Engineer: The binder covers a surface of the ribosomal silencing factor RsfS, from Pseudomonadota, made of loops, strands and neighbouring helices.

Target: MSENQPVSREELTRIVIDALEDVKARDIRVLDVQDKSTITDLLIIASGTSTRHVGALAENVIFKAKHEAGIQPFSTEGELSNDWVVVDLLDVVVHIFTPETRDFYNLEKLWDTPPADAGQAE

Starting 93-residue minibinder: SRRELREELRRELARASRVAVRISDDGLYLEFNGKSVPHMKFDDPEGRENAIELALKFKGIKIIVDGSIAPSDSESPDAISIAPMFFVVPPRQ

In silico complex, binder last:
Amino acid sequence: MSENQPVSREELTRIVIDALEDVKARDIRVLDVQDKSTITDLLIIASGTSTRHVGALAENVIFKAKHEAGIQPFSTEGELSNDWVVVDLLDVVVHIFTPETRDFYNLEKLWDTPPADAGQAE
Amino acid sequence: SRRELREELRRELARASRVAVRISDDGLYLEFNGKSVPHMKFDDPEGRENAIELALKFKGIKIIVDGSIAPSDSESPDAISIAPMFFVVPPRQ
């Protein structure tokens, strides 16, 4: 019956954000990379306060993607240390970090273009 | 479909044991198995410099900037075969 289960990228994104918020993720950012990247549409980046918290966040994202969106992750990486976990949902890729590891890699800077008029004082 | 192409690329990257990152004026490319696949487009000069800075944080990734090879002994993580923005997970230990 369910050979195809079309879940819009918008619906998947909402499900992921809700899953992160339910477990109290910090500093959730959604980066739309459709015009820049060939391998995904959105990056969702969030922090957990500890490696245990990062693991719980990743677990809930995986659970909600499966049960609400009908999507199994293509892969999940980083679960051995939980200082950086990647949940790859193809059109959406979720990065969950401890704050120290997030600051070290600073992935957001790669994709982040400052607004032209919002920070003119800087 | 785009989803299917993305899935196939991921399978191909997972099989590659070595991935080089080429950073050019217009973007970042993943090089593996004799091919060069566009990965990220730069909108401005800061994107290129940010990509270089990020790539140097991963051991085991060869970085090629505008046709020149960056130092191979940079602080890049060992054995990471996927560019840093989507799939880079440090090797255990």

What does that surface offer?

Analyst: The target has an exposed loop from Lys36 to Asp41, acidic groups at Asp88 and Asp91, and nonpolar side chains including Phe74, Tyr105, Leu110 and Trp111. All structures and binding effects here are computed, not measured. Each round is compared with the reference, the best design so far.

Engineer: What does E7R do in the binder's first helix?

Analyst: Predicted binding is unchanged. Arginine lies against target Phe74 and Leu90 just as glutamate did, so charge seems unimportant here.

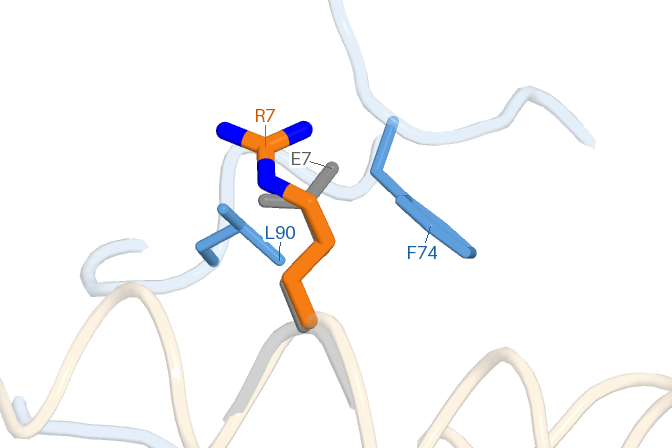
E7R beside target Phe74 and Leu90, with the old side chain gray, the new one orange and target residues blue. These views use one predicted model apiece and draw its polar contacts as dashes; a bond that most other predictions lack is treated as absent in the text.

Engineer: And K41G/F58N/F87E?

Analyst: It ranks far lower, and its placement is unreliable. Lys41, in the binder's third strand, had a backbone hydrogen bond with target Lys36. In the binder's loops, Phe58 met target Trp84 and Tyr105, and Phe87 met Ile39 and Asp88. Losing aromatic bulk while loosening a strand could explain it, but no mutation is isolated.

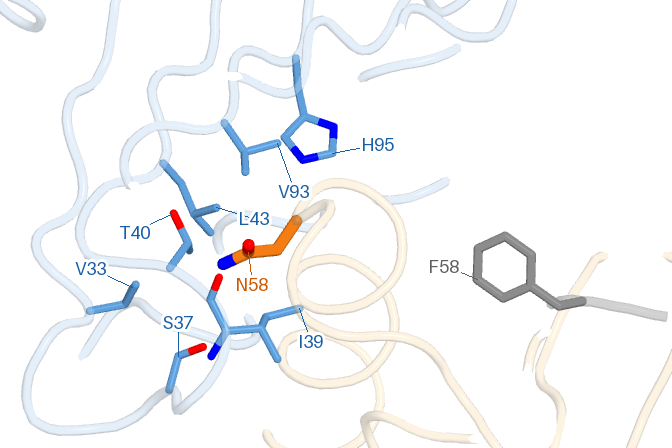
F58N overlaid on the earlier pose, with target residues including Ile39, Leu43 and His95.

Engineer: What about R10M, in the first helix?

Analyst: Predicted affinity holds level. Arg10 formed a salt bridge with target Asp88 and hydrogen-bonded to the backbone of Ile39 and Leu90, whereas methionine touches only Phe74. The binder repositions: its Arg6 loses bonds to the target loop, while its Arg2 gains a salt bridge with target Asp91, perhaps compensating.

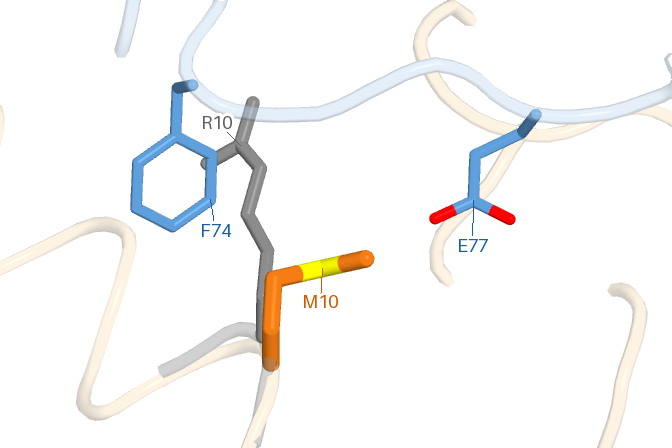
R10M near target Phe74 and Glu77, with the old binder overlaid on the new pose.

Engineer: How does R2K/F87D/P90L fare?

Analyst: It ranks about the same. Lys2, in the first helix, preserves the salt bridge to target Asp41. Asp87 trades phenylalanine's contacts for target Leu43 and a hydrogen bond to His95, while the binder's new Leu90 lets go of target Trp84. Gains and losses may cancel.

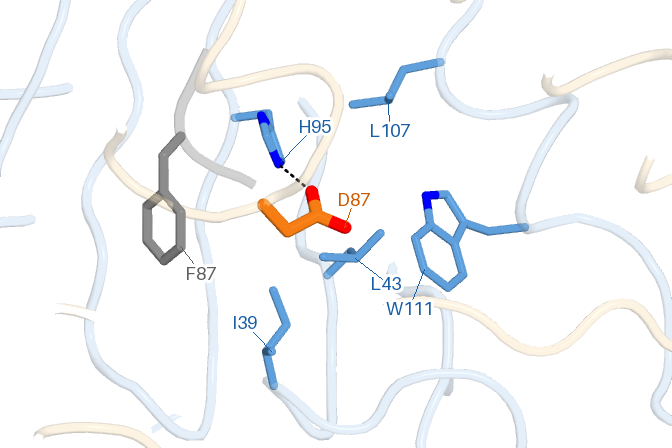
F87D among target Ile39, Leu43 and His95, with the old binder overlaid on the new pose.

Engineer: What happens with H39V, in the third strand?

Analyst: Predicted binding is stronger, and this becomes the reference. Valine keeps histidine's contact with target Ile39, while the backbone hydrogen bond goes to Ser37 instead of Thr38. Binder Pro90 also reaches target Glu77. Valine's branched, nonpolar side chain favors strands and may steady this edge against the target loop.

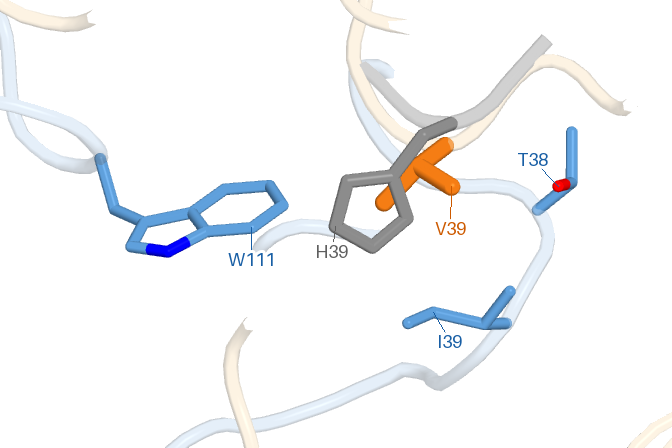
H39V with target Thr38, Ile39 and Trp111.

Engineer: With Val39 in place, what about E7W/R10L/P90W?

Analyst: Predicted affinity falls sharply. Binder Trp7 and Leu10 contact only target Phe74, giving up Leu90 and arginine's polar bonds, and Trp90 merely grazes target Glu77. The binder moves, and its Arg6 loses its bonds to the target loop. The added bulk may fit poorly, though the mutations cannot be separated.

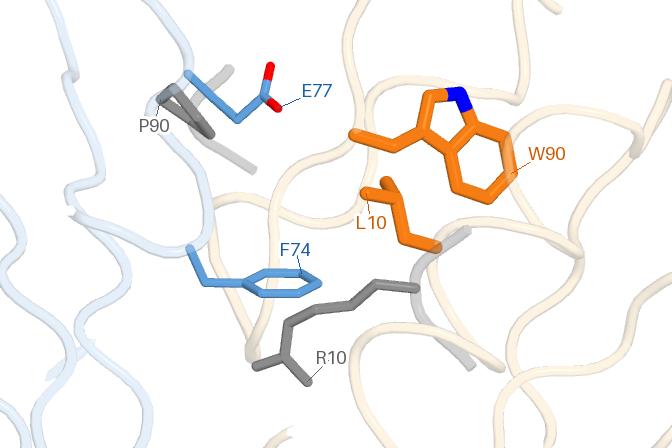
R10L/P90W near target Phe74 and Glu77, with the old binder overlaid on the new pose.

Engineer: And K57G, in the second helix?

Analyst: It comes out behind in the prediction. Lys57 lay along target Phe104 and Tyr105 and hydrogen-bonded to the Phe104 backbone. Glycine cannot reach them and may loosen the helix. The salt bridge from binder Glu53 to target Lys109 also disappears.

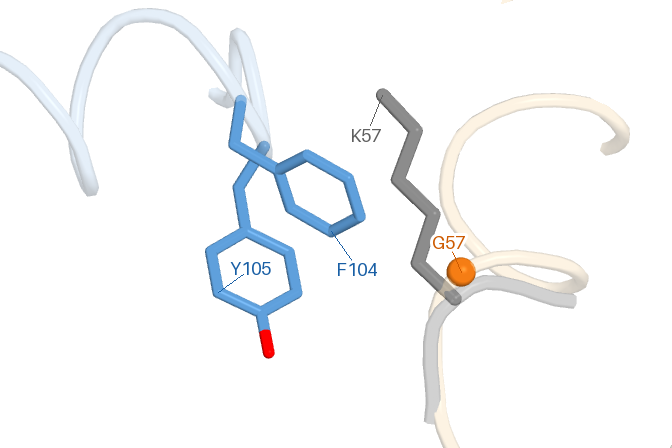
K57G opposite target Phe104 and Tyr105.

Engineer: Where does R2Y/F58V/F87M land?

Analyst: It ranks lower. In a shifted arrangement, Tyr2 swaps its salt bridge with target Asp41 for hydrogen bonds and broad packing. However, Val58 loses target Trp84 and hardly reaches Tyr105, and Met87 leaves Leu110 and Trp111, which Phe87 contacts in the current reference. The lost aromatic packing may outweigh tyrosine's gains.

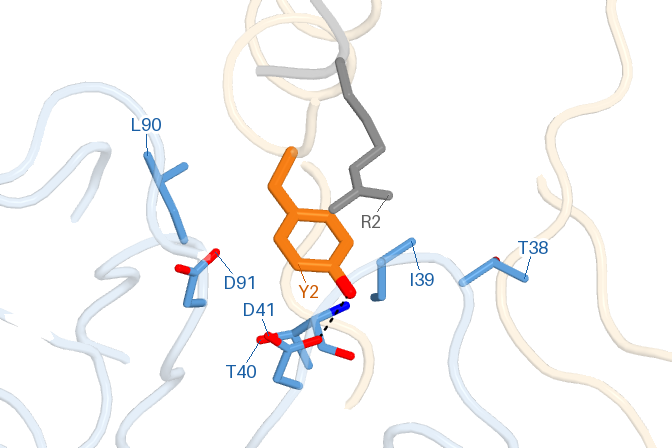
R2Y with target Thr38 to Asp41, Leu90 and Asp91, with the old binder overlaid on the new pose.

Engineer: What about R10K/D44N/F58Y?

Analyst: Predicted binding is reduced. Lys10 keeps the charge but touches only target Phe74, and binder Arg6 again loses its bonds to the target loop. Tyr58 retains target Trp84 but not Tyr105, while loop position 44 stays marginal. Lysine does not reproduce arginine's bonding, though its share of the decline is unknown.

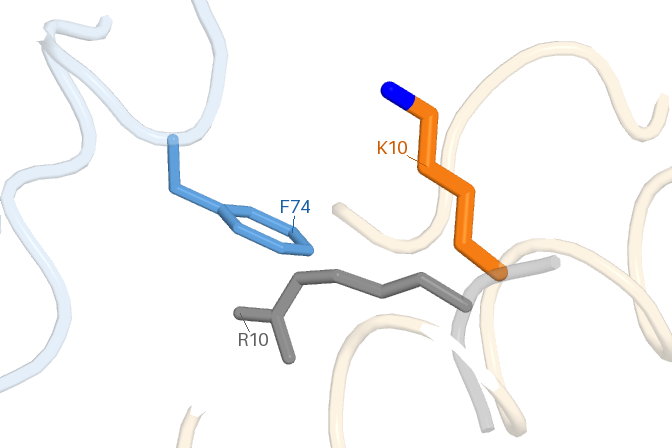
R10K beside target Phe74, with the old binder overlaid on the new pose.

Engineer: And M40V, in the third strand?

Analyst: The ranking hardly moves. Valine contacts target Leu110 and Trp111 as methionine did, so a smaller nonpolar side chain appears sufficient.

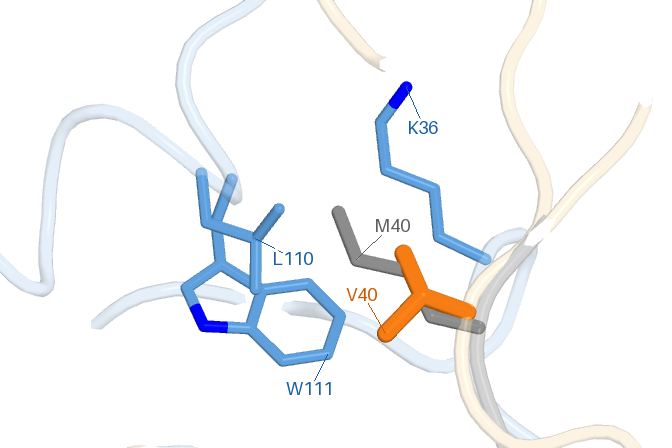
M40V with target Lys36, Leu110 and Trp111.

Engineer: What does R2L do?

Analyst: Predicted binding is unchanged. Leucine makes no lasting contact, removing both the attraction to target Asp41 and the like-charge encounter with target Arg9. Those effects may offset each other.

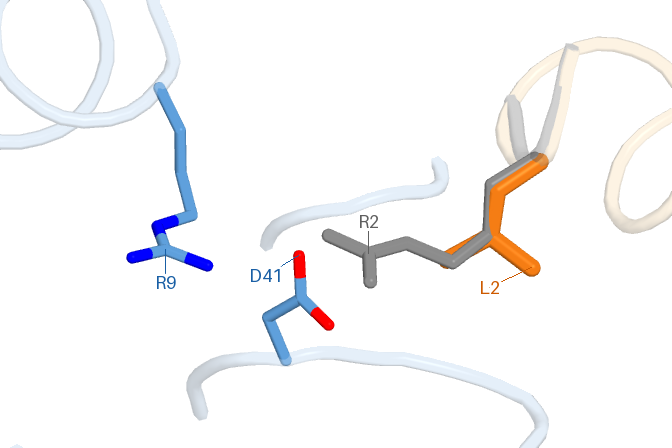
R2L near target Arg9 and Asp41.

Engineer: How about R10W/N50E/Q93N?

Analyst: Predicted binding is weaker. Trp10 meets target Phe74 and Glu77 but lacks arginine's polar bonds, and the binder settles differently, at the expense of its Arg6 contacts. Glu50, in the second helix, adds a salt bridge to target Lys109, which does not rescue the combination. The binder's terminal residue 93 stays off the interface.

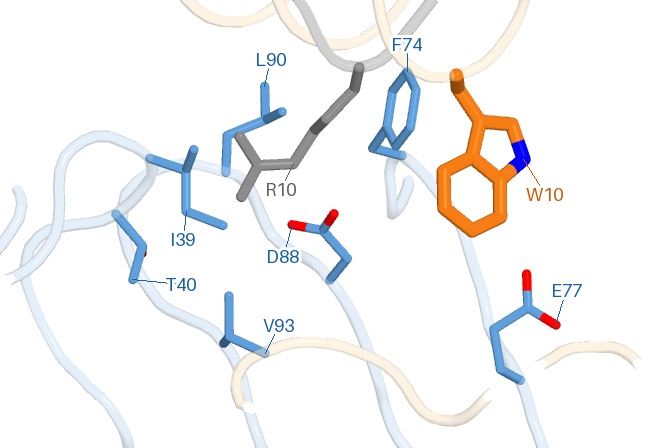
R10W with target residues including Phe74, Glu77 and Asp88.

Engineer: And P91G, in the binder's tail?

Analyst: It comes out even in the prediction. Glycine gives up proline's contact with target Trp84, and binder Pro90 leaves target Glu77, suggesting these tail contacts contribute little.

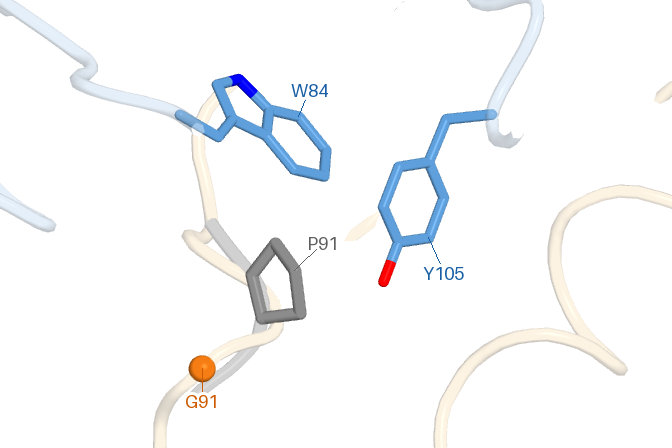
P91G near target Trp84 and Tyr105.

Engineer: What about E7L/P38Y/Q93V?

Analyst: It ranks alongside the reference. Leu7 still meets target Phe74 and Leu90, and Val93 makes no stable contact. Tyr38, in the third strand, keeps the hydrogen bond to target Thr38, which uses the binder's backbone and so can survive a side-chain swap.

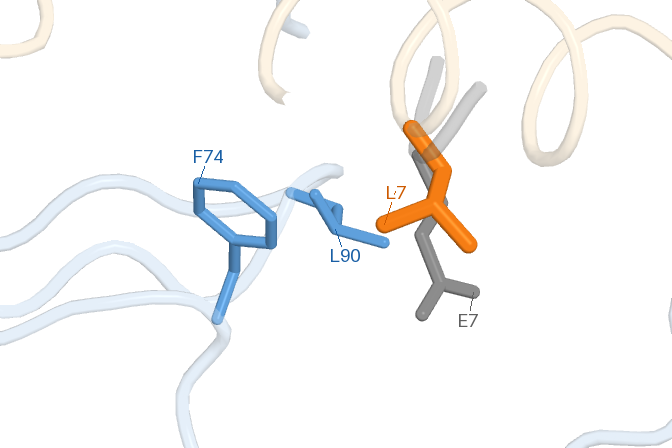
E7L beside target Phe74 and Leu90.

Engineer: How does K57D fare?

Analyst: Predicted affinity falls. Like glycine, aspartate loses target Phe104 and Tyr105. Both results suggest a need for lysine's reach, with a carbon chain to lie against the rings and an amine to bond with the backbone.

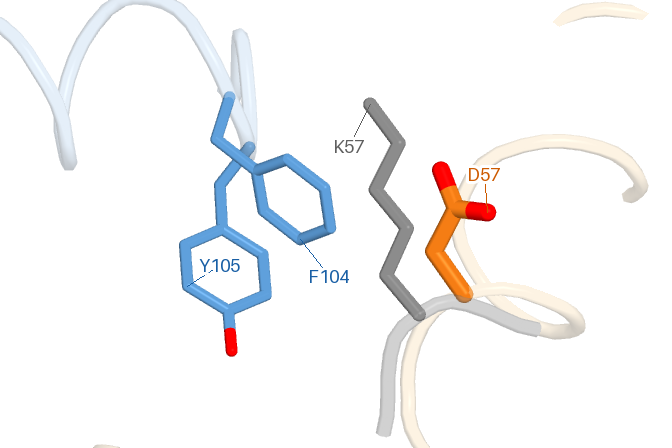
K57D opposite target Phe104 and Tyr105.

Engineer: And R10E?

Analyst: It ranks lower. Glutamate keeps only target Phe74, and binder Arg6 loses its bonds to the target loop. Methionine lost the same contacts without a penalty, so the likelier cause is negative charge near target Asp88.

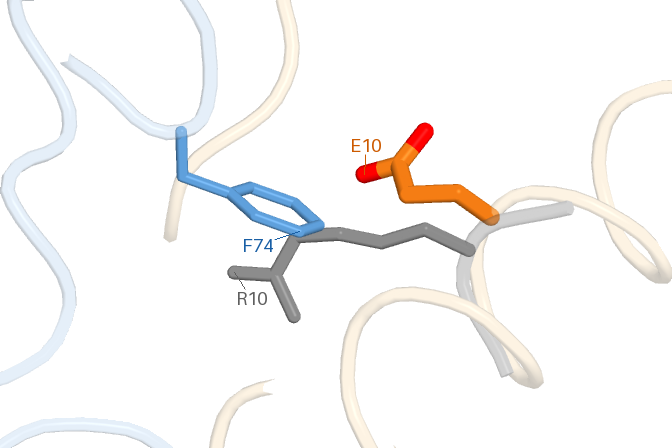
R10E beside target Phe74, with the old binder overlaid on the new pose.

Engineer: What happens with P38L/L54Y/F87L?

Analyst: Predicted binding is improved, making this the reference. Leu38 preserves the backbone bond to target Thr38. Tyr54, in the second helix, exchanges target Tyr105 for Leu107 while keeping Leu110. Leu87 exchanges target Leu110 for Ile39, retaining Trp111 and the backbone bond to His95. A better nonpolar fit is plausible, but no single mutation can take the credit.

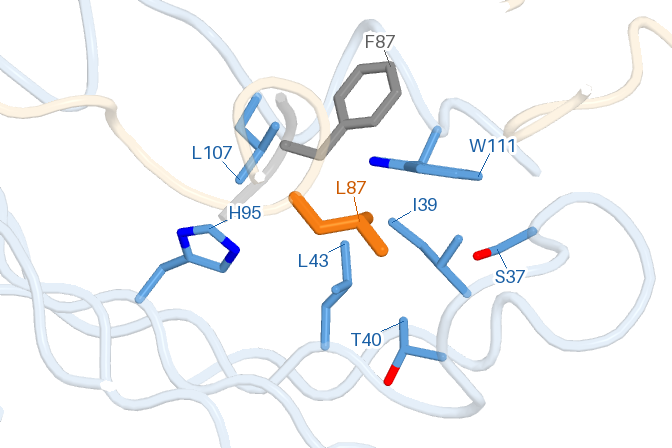
F87L among target residues including Ile39, His95 and Trp111.

Engineer: Which design is best overall?

Analyst: The one carrying P38L/H39V/L54Y/F87L. It ranks far above the start, with a confidently predicted interface.

Its sequence: SRRELREELRRELARASRVAVRISDDGLYLEFNGKSVLVMKFDDPEGRENAIEYALKFKGIKIIVDGSIAPSDSESPDAISIAPMFLVVPPRQ

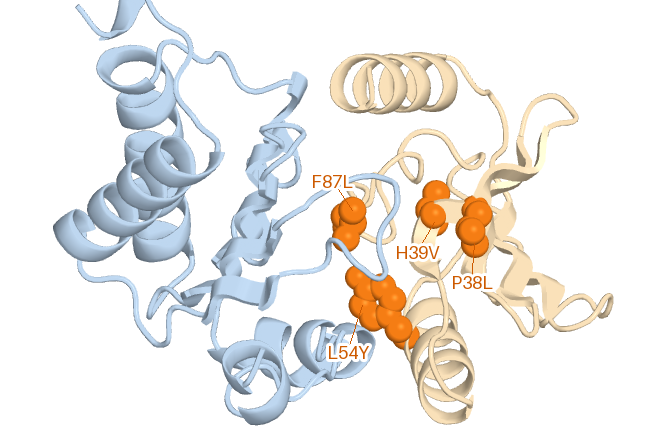
The final complex, with the target pale blue, the binder pale orange and side chains that differ from the start as orange spheres.

Engineer: So what does this target want from a binder?

Analyst: The predictions favor a strand bonded to the backbone of the target's Lys36 to Thr38 stretch, with valine at binder position 39 against target Ile39. They favor nonpolar cover for target Ile39, Leu107, Leu110 and Trp111, supplied by binder Met40 or Val40, Tyr54 and Leu87. Binder Lys57 appears to need its length to reach target Phe104 and Tyr105. Phe58 covers target Trp84 and Tyr105 alongside it, and every combination replacing it ranks lower, though it is never changed alone.

Binder Arg3, Arg6 and Arg10 pair with the target's acidic Asp41, Asp88 and Asp91, although methionine is tolerated at 10. Binder positions 2, 7 and 91 accept the single mutations tried. The predictions argue against an acid at binder position 10, glycine or aspartate at 57, and removing both phenylalanines at 58 and 87 together.